Side-chain variants of a minibinder against adenosylmethionine decarboxylase

The starting design was a largely helical, 84-residue minibinder modelled against a helix and a neighbouring strand of adenosylmethionine decarboxylase, an enzyme of polyamine synthesis.

Target sequence: MENNGESRSTSTSIKNNKENNFKASGEMKEAFGPHLTLDLSGCKRSTLTGMQTLYNLLDTLPGQIGMTKMTLPHVVEWLDKWADTPGYSGIVMLAESHIAIHTFPDSDYVFIDIFSCRHFDVDKAVNLFVKTFKPKNIVRNVVARGIDFPKPTHIVNNETVQVIQK

Starting binder: SEEEDQVLILELLTAIAAPDTKEERERILKETAKEIDDPELRRILQKISFERLYALYQKYIKQNNNTINVEEFIKYFKEEMRKQ

Here is the predicted structure of the unmutated complex.
Amino acid sequence: MENNGESRSTSTSIKNNKENNFKASGEMKEAFGPHLTLDLSGCKRSTLTGMQTLYNLLDTLPGQIGMTKMTLPHVVEWLDKWADTPGYSGIVMLAESHIAIHTFPDSDYVFIDIFSCRHFDVDKAVNLFVKTFKPKNIVRNVVARGIDFPKPTHIVNNETVQVIQK
Amino acid sequence: SEEEDQVLILELLTAIAAPDTKEERERILKETAKEIDDPELRRILQKISFERLYALYQKYIKQNNNTINVEEFIKYFKEEMRKQ
């Protein structure tokens, strides 16, 4: 174990570790929020070929990681000229920002990203994607976004309190 | 099968990073061990503590630039456990 992560942290790795909101996702330097990128390879192909399966994932996963959808998921089928099997691209807008997923069934590959203006349980999200797509290989990174984003003068329980609220 | 074991191991590694409670991590480890087909891997998982498994996983991630290849991890894991 390190200073903990990982999982981390997430969280629990993150752990929740001692500083629950930061360790699993990597340390955020007072940034606006984390951006997870996740590349899954060697995935079980049958998990990559269903439009409805991807729609349902985008529809249910936000609630499992404490996020709120602002839109219905949008999923598009596409076929590359050199591919035999259609891939899917899906996105859902969140109050916290978005989840995007792109599947490439002929390559057994999935690209995923989650941007959030709030800390979220990265390790739980990764575990849910692993259960869904059953990859053999994962590359994951978390990038702090908006390090120089202006900070409000008042903060209450991770929410901005505006001076003119009344 | 070897493929099924690989799926189970990667699910285990990511699951033990996600839940924060020790009891749930121990439960997941025990349940996964029961499903493993490879006798050596099953025997190792039945004996290893959650803490040791997690430490090996974290070390692997750091050495491999945030990349987890489960087939290679299993080879690494077996070699590390054979040193004991």

Along the binder's first helix, Val7, Leu10, Glu11, Thr14, Ala17 and Ala18 lay against target residues between Asp123 and Ile138. Binder residues Asn66 to Val70 ran beside the target strand from Lys136 to Arg140, held by backbone hydrogen bonds. All structures and effects on binding came from computation, not experiment. Each round mutated the parent sequence, the best design up to that point.

Round 1 introduced Ile68Gln in the binder's short strand, where isoleucine rested against target Ile138 and shared a backbone hydrogen bond with it. The predicted outcome for engagement of the target was a large loss. The variant could not be placed reliably; a long, polar side chain probably suited this hydrophobic neighbour poorly.

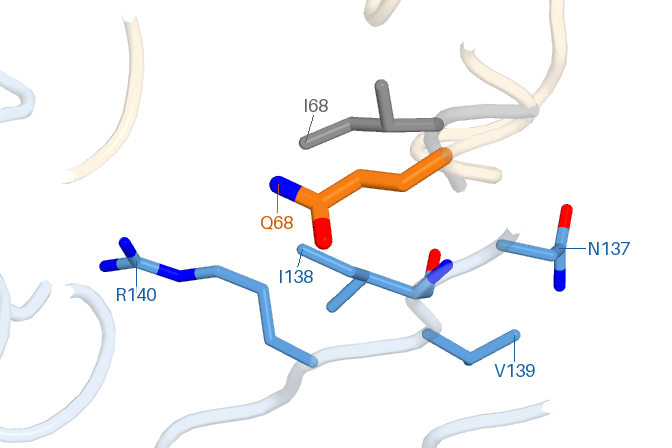
Ile68Gln laid onto the parent's pose beside target Asn137 to Arg140, with the old side chain gray, the new one orange and target residues blue. Each close-up shows one of several predicted models, with close polar atoms joined by dashes; the text follows the consensus of the predictions, so the two can differ.

In round 2, Asp20Leu changed a binder loop residue with no stable target contact. It greatly hindered predicted binding. No dependable pose emerged, and the contacts did not explain the loss.

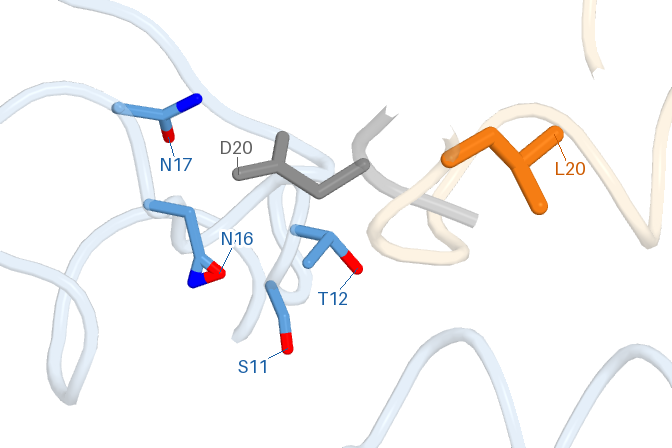
Asp20Leu laid onto the parent's pose, with target Ser11, Thr12, Asn16 and Asn17.

Round 3 made Glu11Ala in the first helix. The glutamate had a salt bridge to target Lys134, a contact with Lys131 and a backbone-mediated hydrogen bond to Asn127. In the model, the mutation appeared to leave the binder far worse at binding. Its placement became uncertain, plausibly because alanine could not complement the lysines' positive charge.

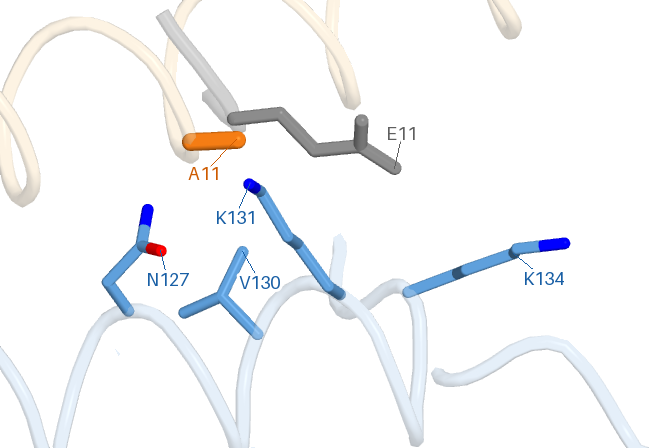
Glu11Ala with target Asn127, Val130, Lys131 and Lys134.

Round 4 tested Gln58Ile in the fourth helix, where glutamine had no regular target partner. The computed outcome was a loss of engagement. The pose was unresolved, and no lost contact accounted for the result.

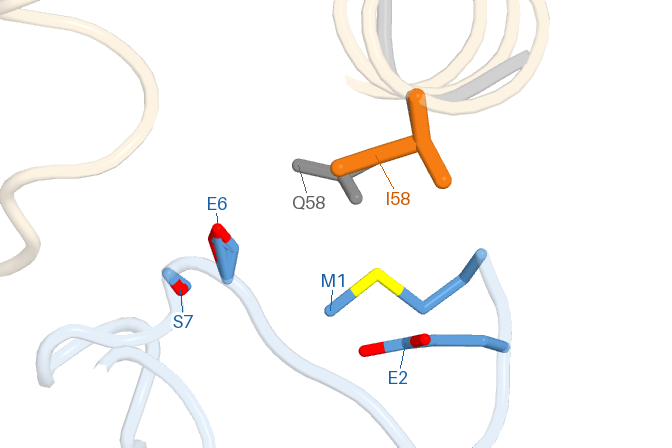
Gln58Ile superposed on the parent's pose, with target Met1, Glu2, Glu6 and Ser7.

In round 5, Asn66Phe altered the loop before the binder's strand, where asparagine paired its backbone with target Arg140. The mutation strongly hindered modelled binding and left no trustworthy pose. Asparagine readily adopts unusual backbone angles, so phenylalanine may have disturbed the loop shape needed for pairing.

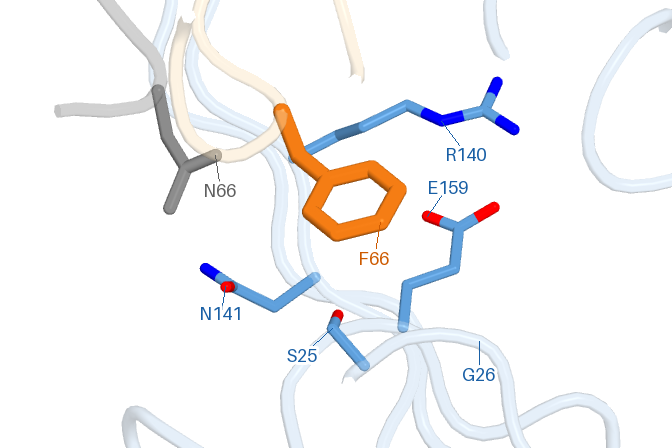
Asn66Phe with target Ser25, Gly26, Arg140, Asn141 and Glu159.

Round 6 introduced Glu11Arg at the binder's salt bridge to target Lys134. The variant appeared far worse at binding in the model. It had no settled placement, and, as with alanine, loss of the negative charge was a likely cause, perhaps compounded here by repulsion.

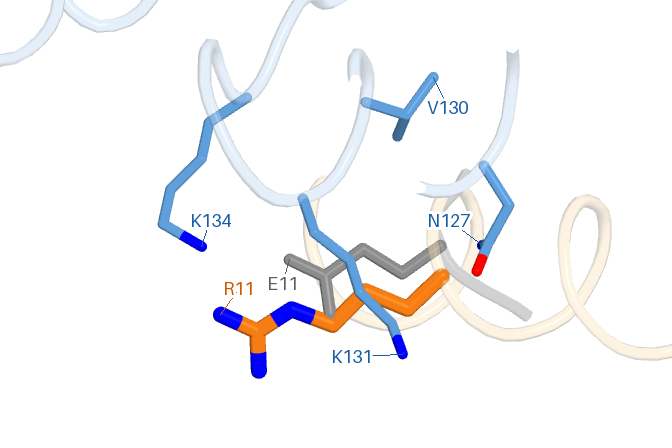
Glu11Arg laid onto the parent's pose, with target Asn127, Val130, Lys131 and Lys134.

Round 7 made Ile68Leu at the strand position adjoining target Ile138. The outcome was a large loss in predicted engagement, with no reliable pose. Leucine matches isoleucine in size and hydrophobicity but lacks its strand-favoring branch at the beta carbon, suggesting that shape mattered.

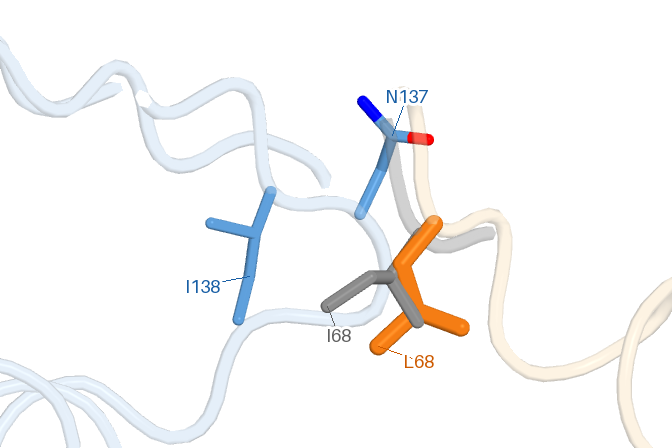
Ile68Leu superposed on the parent's pose, with target Asn137 and Ile138.

In round 8, Val70Glu changed the start of the binder's fifth helix, where valine touched target Lys136 and paired with its backbone. This severely hindered predicted binding. The complex was poorly defined; any attraction to the lysine apparently could not replace valine's nonpolar packing.

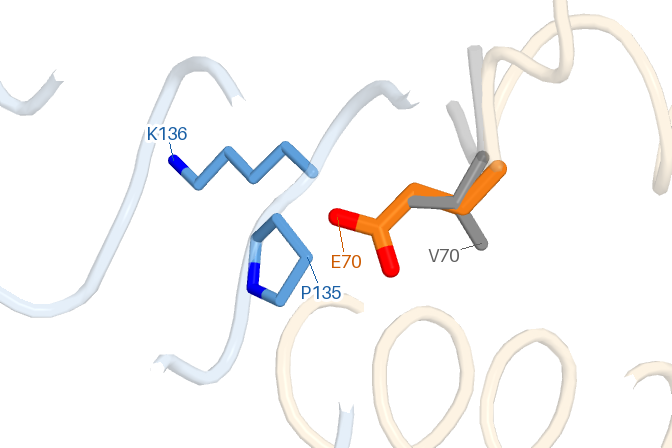
Val70Glu with target Pro135 and Lys136.

Round 9 tested Ile68Phe, again opposite target Ile138. In the model, it left the binder much worse at binding. No credible pose formed, possibly because the ring was too bulky to let the two backbones pair.

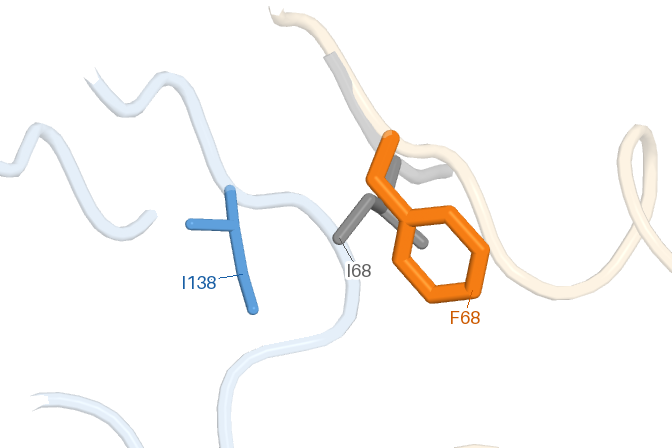
Ile68Phe with target Ile138.

Round 10 introduced Ala18Leu at the end of the first helix, where alanine lay against target Asp123 and Lys124. The computed outcome was a large loss. The binder's position was uncertain, and the longer side chain may have crowded the target helix.

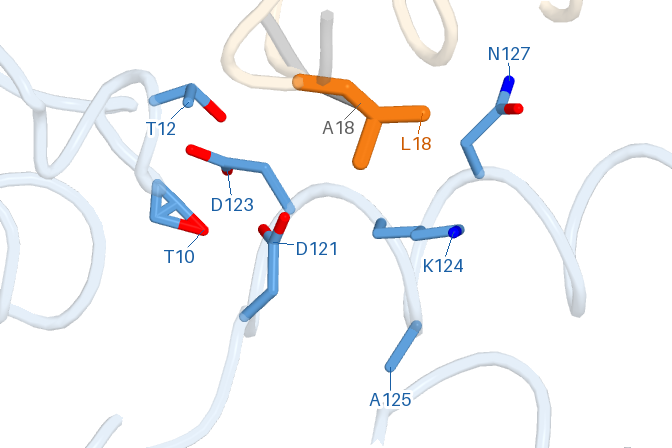
Ala18Leu laid onto the parent's pose, with target residues including Asp121, Asp123, Lys124 and Asn127.

In round 11, Ile68Val changed the strand residue paired with target Ile138. It greatly helped predicted binding and was carried into the parent sequence. Valine kept both the backbone hydrogen bond and the packing, while the pose shifted and binder Leu10 lost contact with Ile138. Together with the glutamine, leucine and phenylalanine results, this suggested a preference for a small, beta-branched side chain.

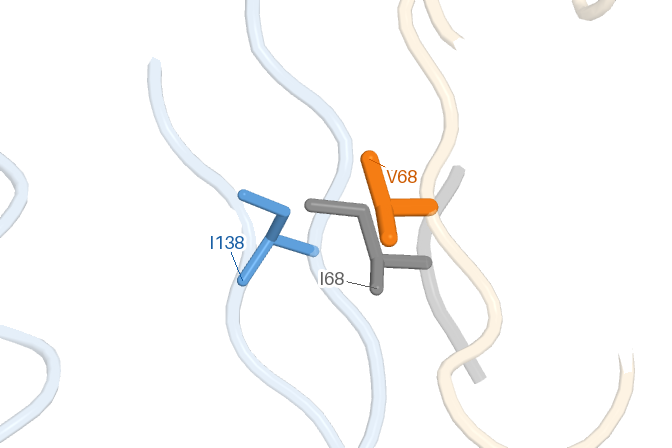
Ile68Val with target Ile138.

Round 12 made Gln6Trp in the first helix, where glutamine only grazed target Lys136. The binder appeared far worse at binding in the model. Tryptophan met Gln165 near the target's C terminus in an altered pose, so the large ring may have favored a less productive arrangement.

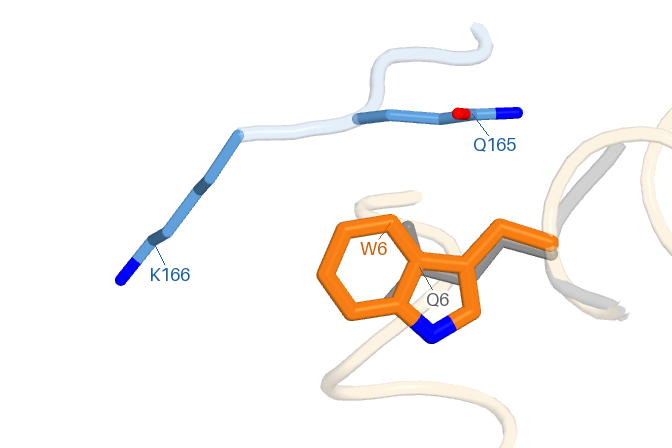
Gln6Trp with target Gln165 and Lys166, the parent laid onto the new pose.

Round 13 tested Ile61Glu at a fourth-helix position without a lasting target contact. The outcome was an improvement in predicted engagement, and the mutation joined Ile68Val in the parent sequence. Glutamate formed a salt bridge with target Arg140, a likely source of the gain. As the pose adjusted, packing against target Ile138 passed from binder Val68 to Leu10.

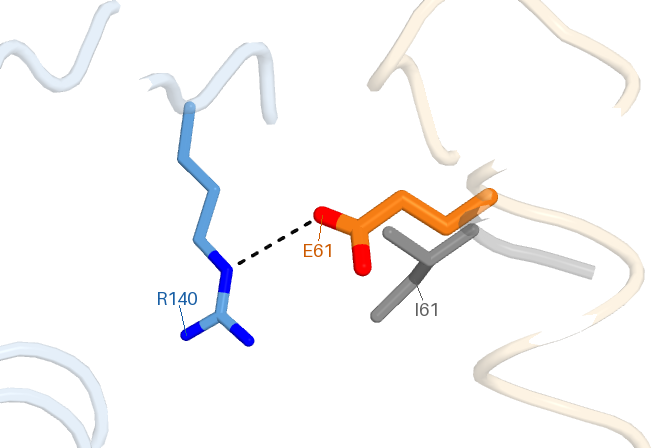
Ile61Glu with target Arg140.

In round 14, Ala18Arg replaced the alanine beside target Asp123 and Lys124. It hindered modelled binding. Arginine touched both residues but brought its positive charge near Lys124. Because leucine had also fared badly, size was the likelier shared problem, with repulsion possibly contributing here.

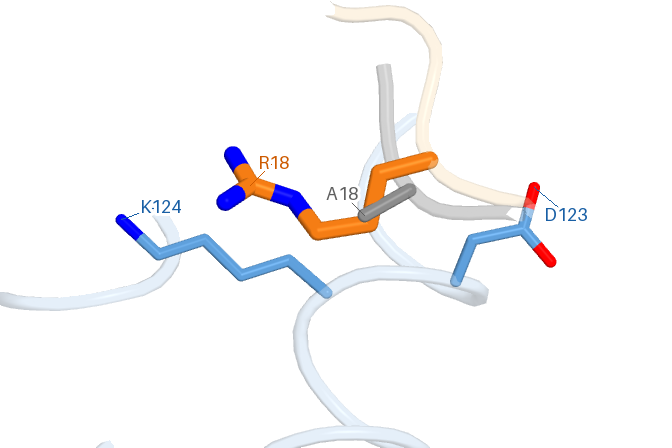
Ala18Arg with target Asp123 and Lys124.

Round 15 introduced Pro19Ala in the loop after the first helix, where proline leaned on target Asp121. In the model, the binder appeared better at binding, and this variant became the parent sequence. Alanine made no consistent contact, but the binder moved. Its Ala18 exchanged target Asp123 for Asn127, and its Asn69 gained a backbone hydrogen bond to Asn137. Binder Leu10 lost a contact with target Lys136, and binder Glu11 its hydrogen bond to Asn127. The benefit was probably indirect, perhaps through a less constrained loop.

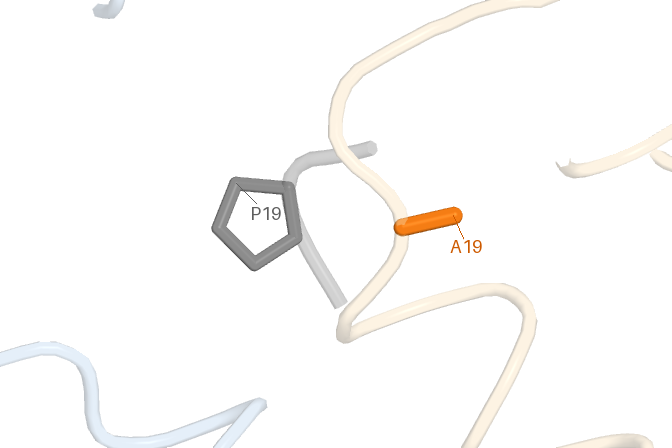
Pro19Ala with the parent laid onto the new pose and no target residue close enough to draw.

Round 16 made Gln58Lys at a fourth-helix glutamine that still lacked a steady partner. Predicted engagement was essentially unchanged, and the parent sequence was retained. Lysine sat near the like-charged target Arg140, while binder Leu10 regained target Lys136 and binder Asn69 lost its bond to Asn137. Given the isoleucine result, this helical site may tolerate flexible polar side chains better than branched hydrophobic ones.

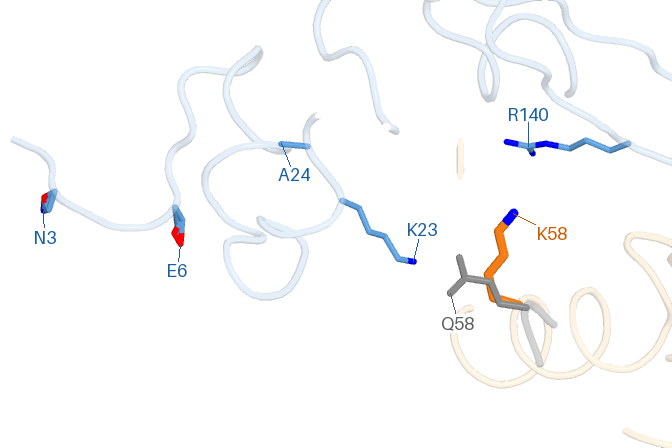
Gln58Lys with target Asn3, Glu6, Lys23, Ala24 and Arg140.

In round 17, Ile16Glu changed a first-helix residue with no persistent target contact. It greatly hindered computed binding. Glutamate also found no partner, although the pose moved. The contacts offered no explanation, but the charge may have disrupted the binder's own packing.

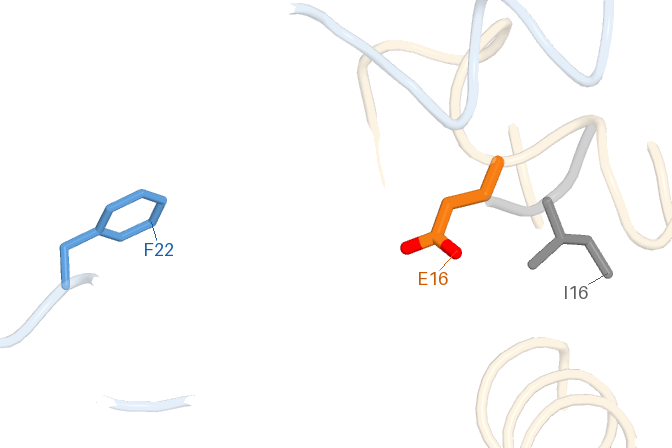
Ile16Glu with target Phe22.

Round 18 tested Phe50Val in the fourth helix, where the ring lay against target Phe22. In the model, the binder appeared neither better nor worse at binding, and the mutation was not kept. Valine lost the contact, while binder Leu10 reached target Lys136 in a shifted pose. The aromatic contact was perhaps dispensable, or its loss was offset.

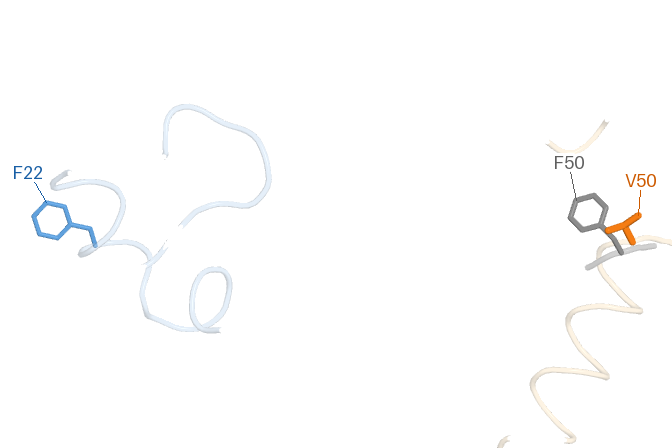
Phe50Val with target Phe22.

The best design overall carried Pro19Ala/Ile61Glu/Ile68Val and was predicted to bind far better than the start, through a confidently modelled interface.

Final binder: SEEEDQVLILELLTAIAAADTKEERERILKETAKEIDDPELRRILQKISFERLYALYQKYEKQNNNTVNVEEFIKYFKEEMRKQ

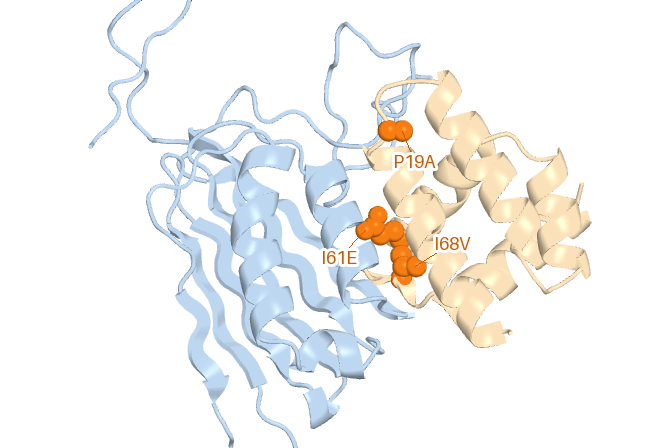
The final complex, with the target pale blue, the binder pale orange and side chains that differ from the start as orange spheres.

The predictions favored a binder that engaged the target's strand and helix together. Binder residues 66 to 70 supplied the backbone pairing, best with asparagine at 66 and compact, beta-branched valines at 68 and 70. On the first helix, an acidic residue at 11 was favored opposite target Lys134, and a small one at 18 beside Lys124. The final model also placed the binder's nonpolar Val7 and Leu10 against target Lys134, Pro135 and Ile138, with a hydrogen bond from binder Thr14 to Asn127 and a salt bridge from binder Glu3 to Lys136, although these positions were not varied. Binder Arg25, Phe50 and Tyr54 gathered around target Phe22, with Arg25 also pairing with target Glu19.

Around this core, the predictions favored alanine over proline at binder position 19 and glutamate at 61, although its salt bridge to target Arg140 was not among the final model's contacts. They disfavored larger side chains at 6, 18, 66 and 68, loss of the acid at 11, glutamate at 16 or 70, and hydrophobic replacements at 20 or 58, even where the original residue scarcely met the target.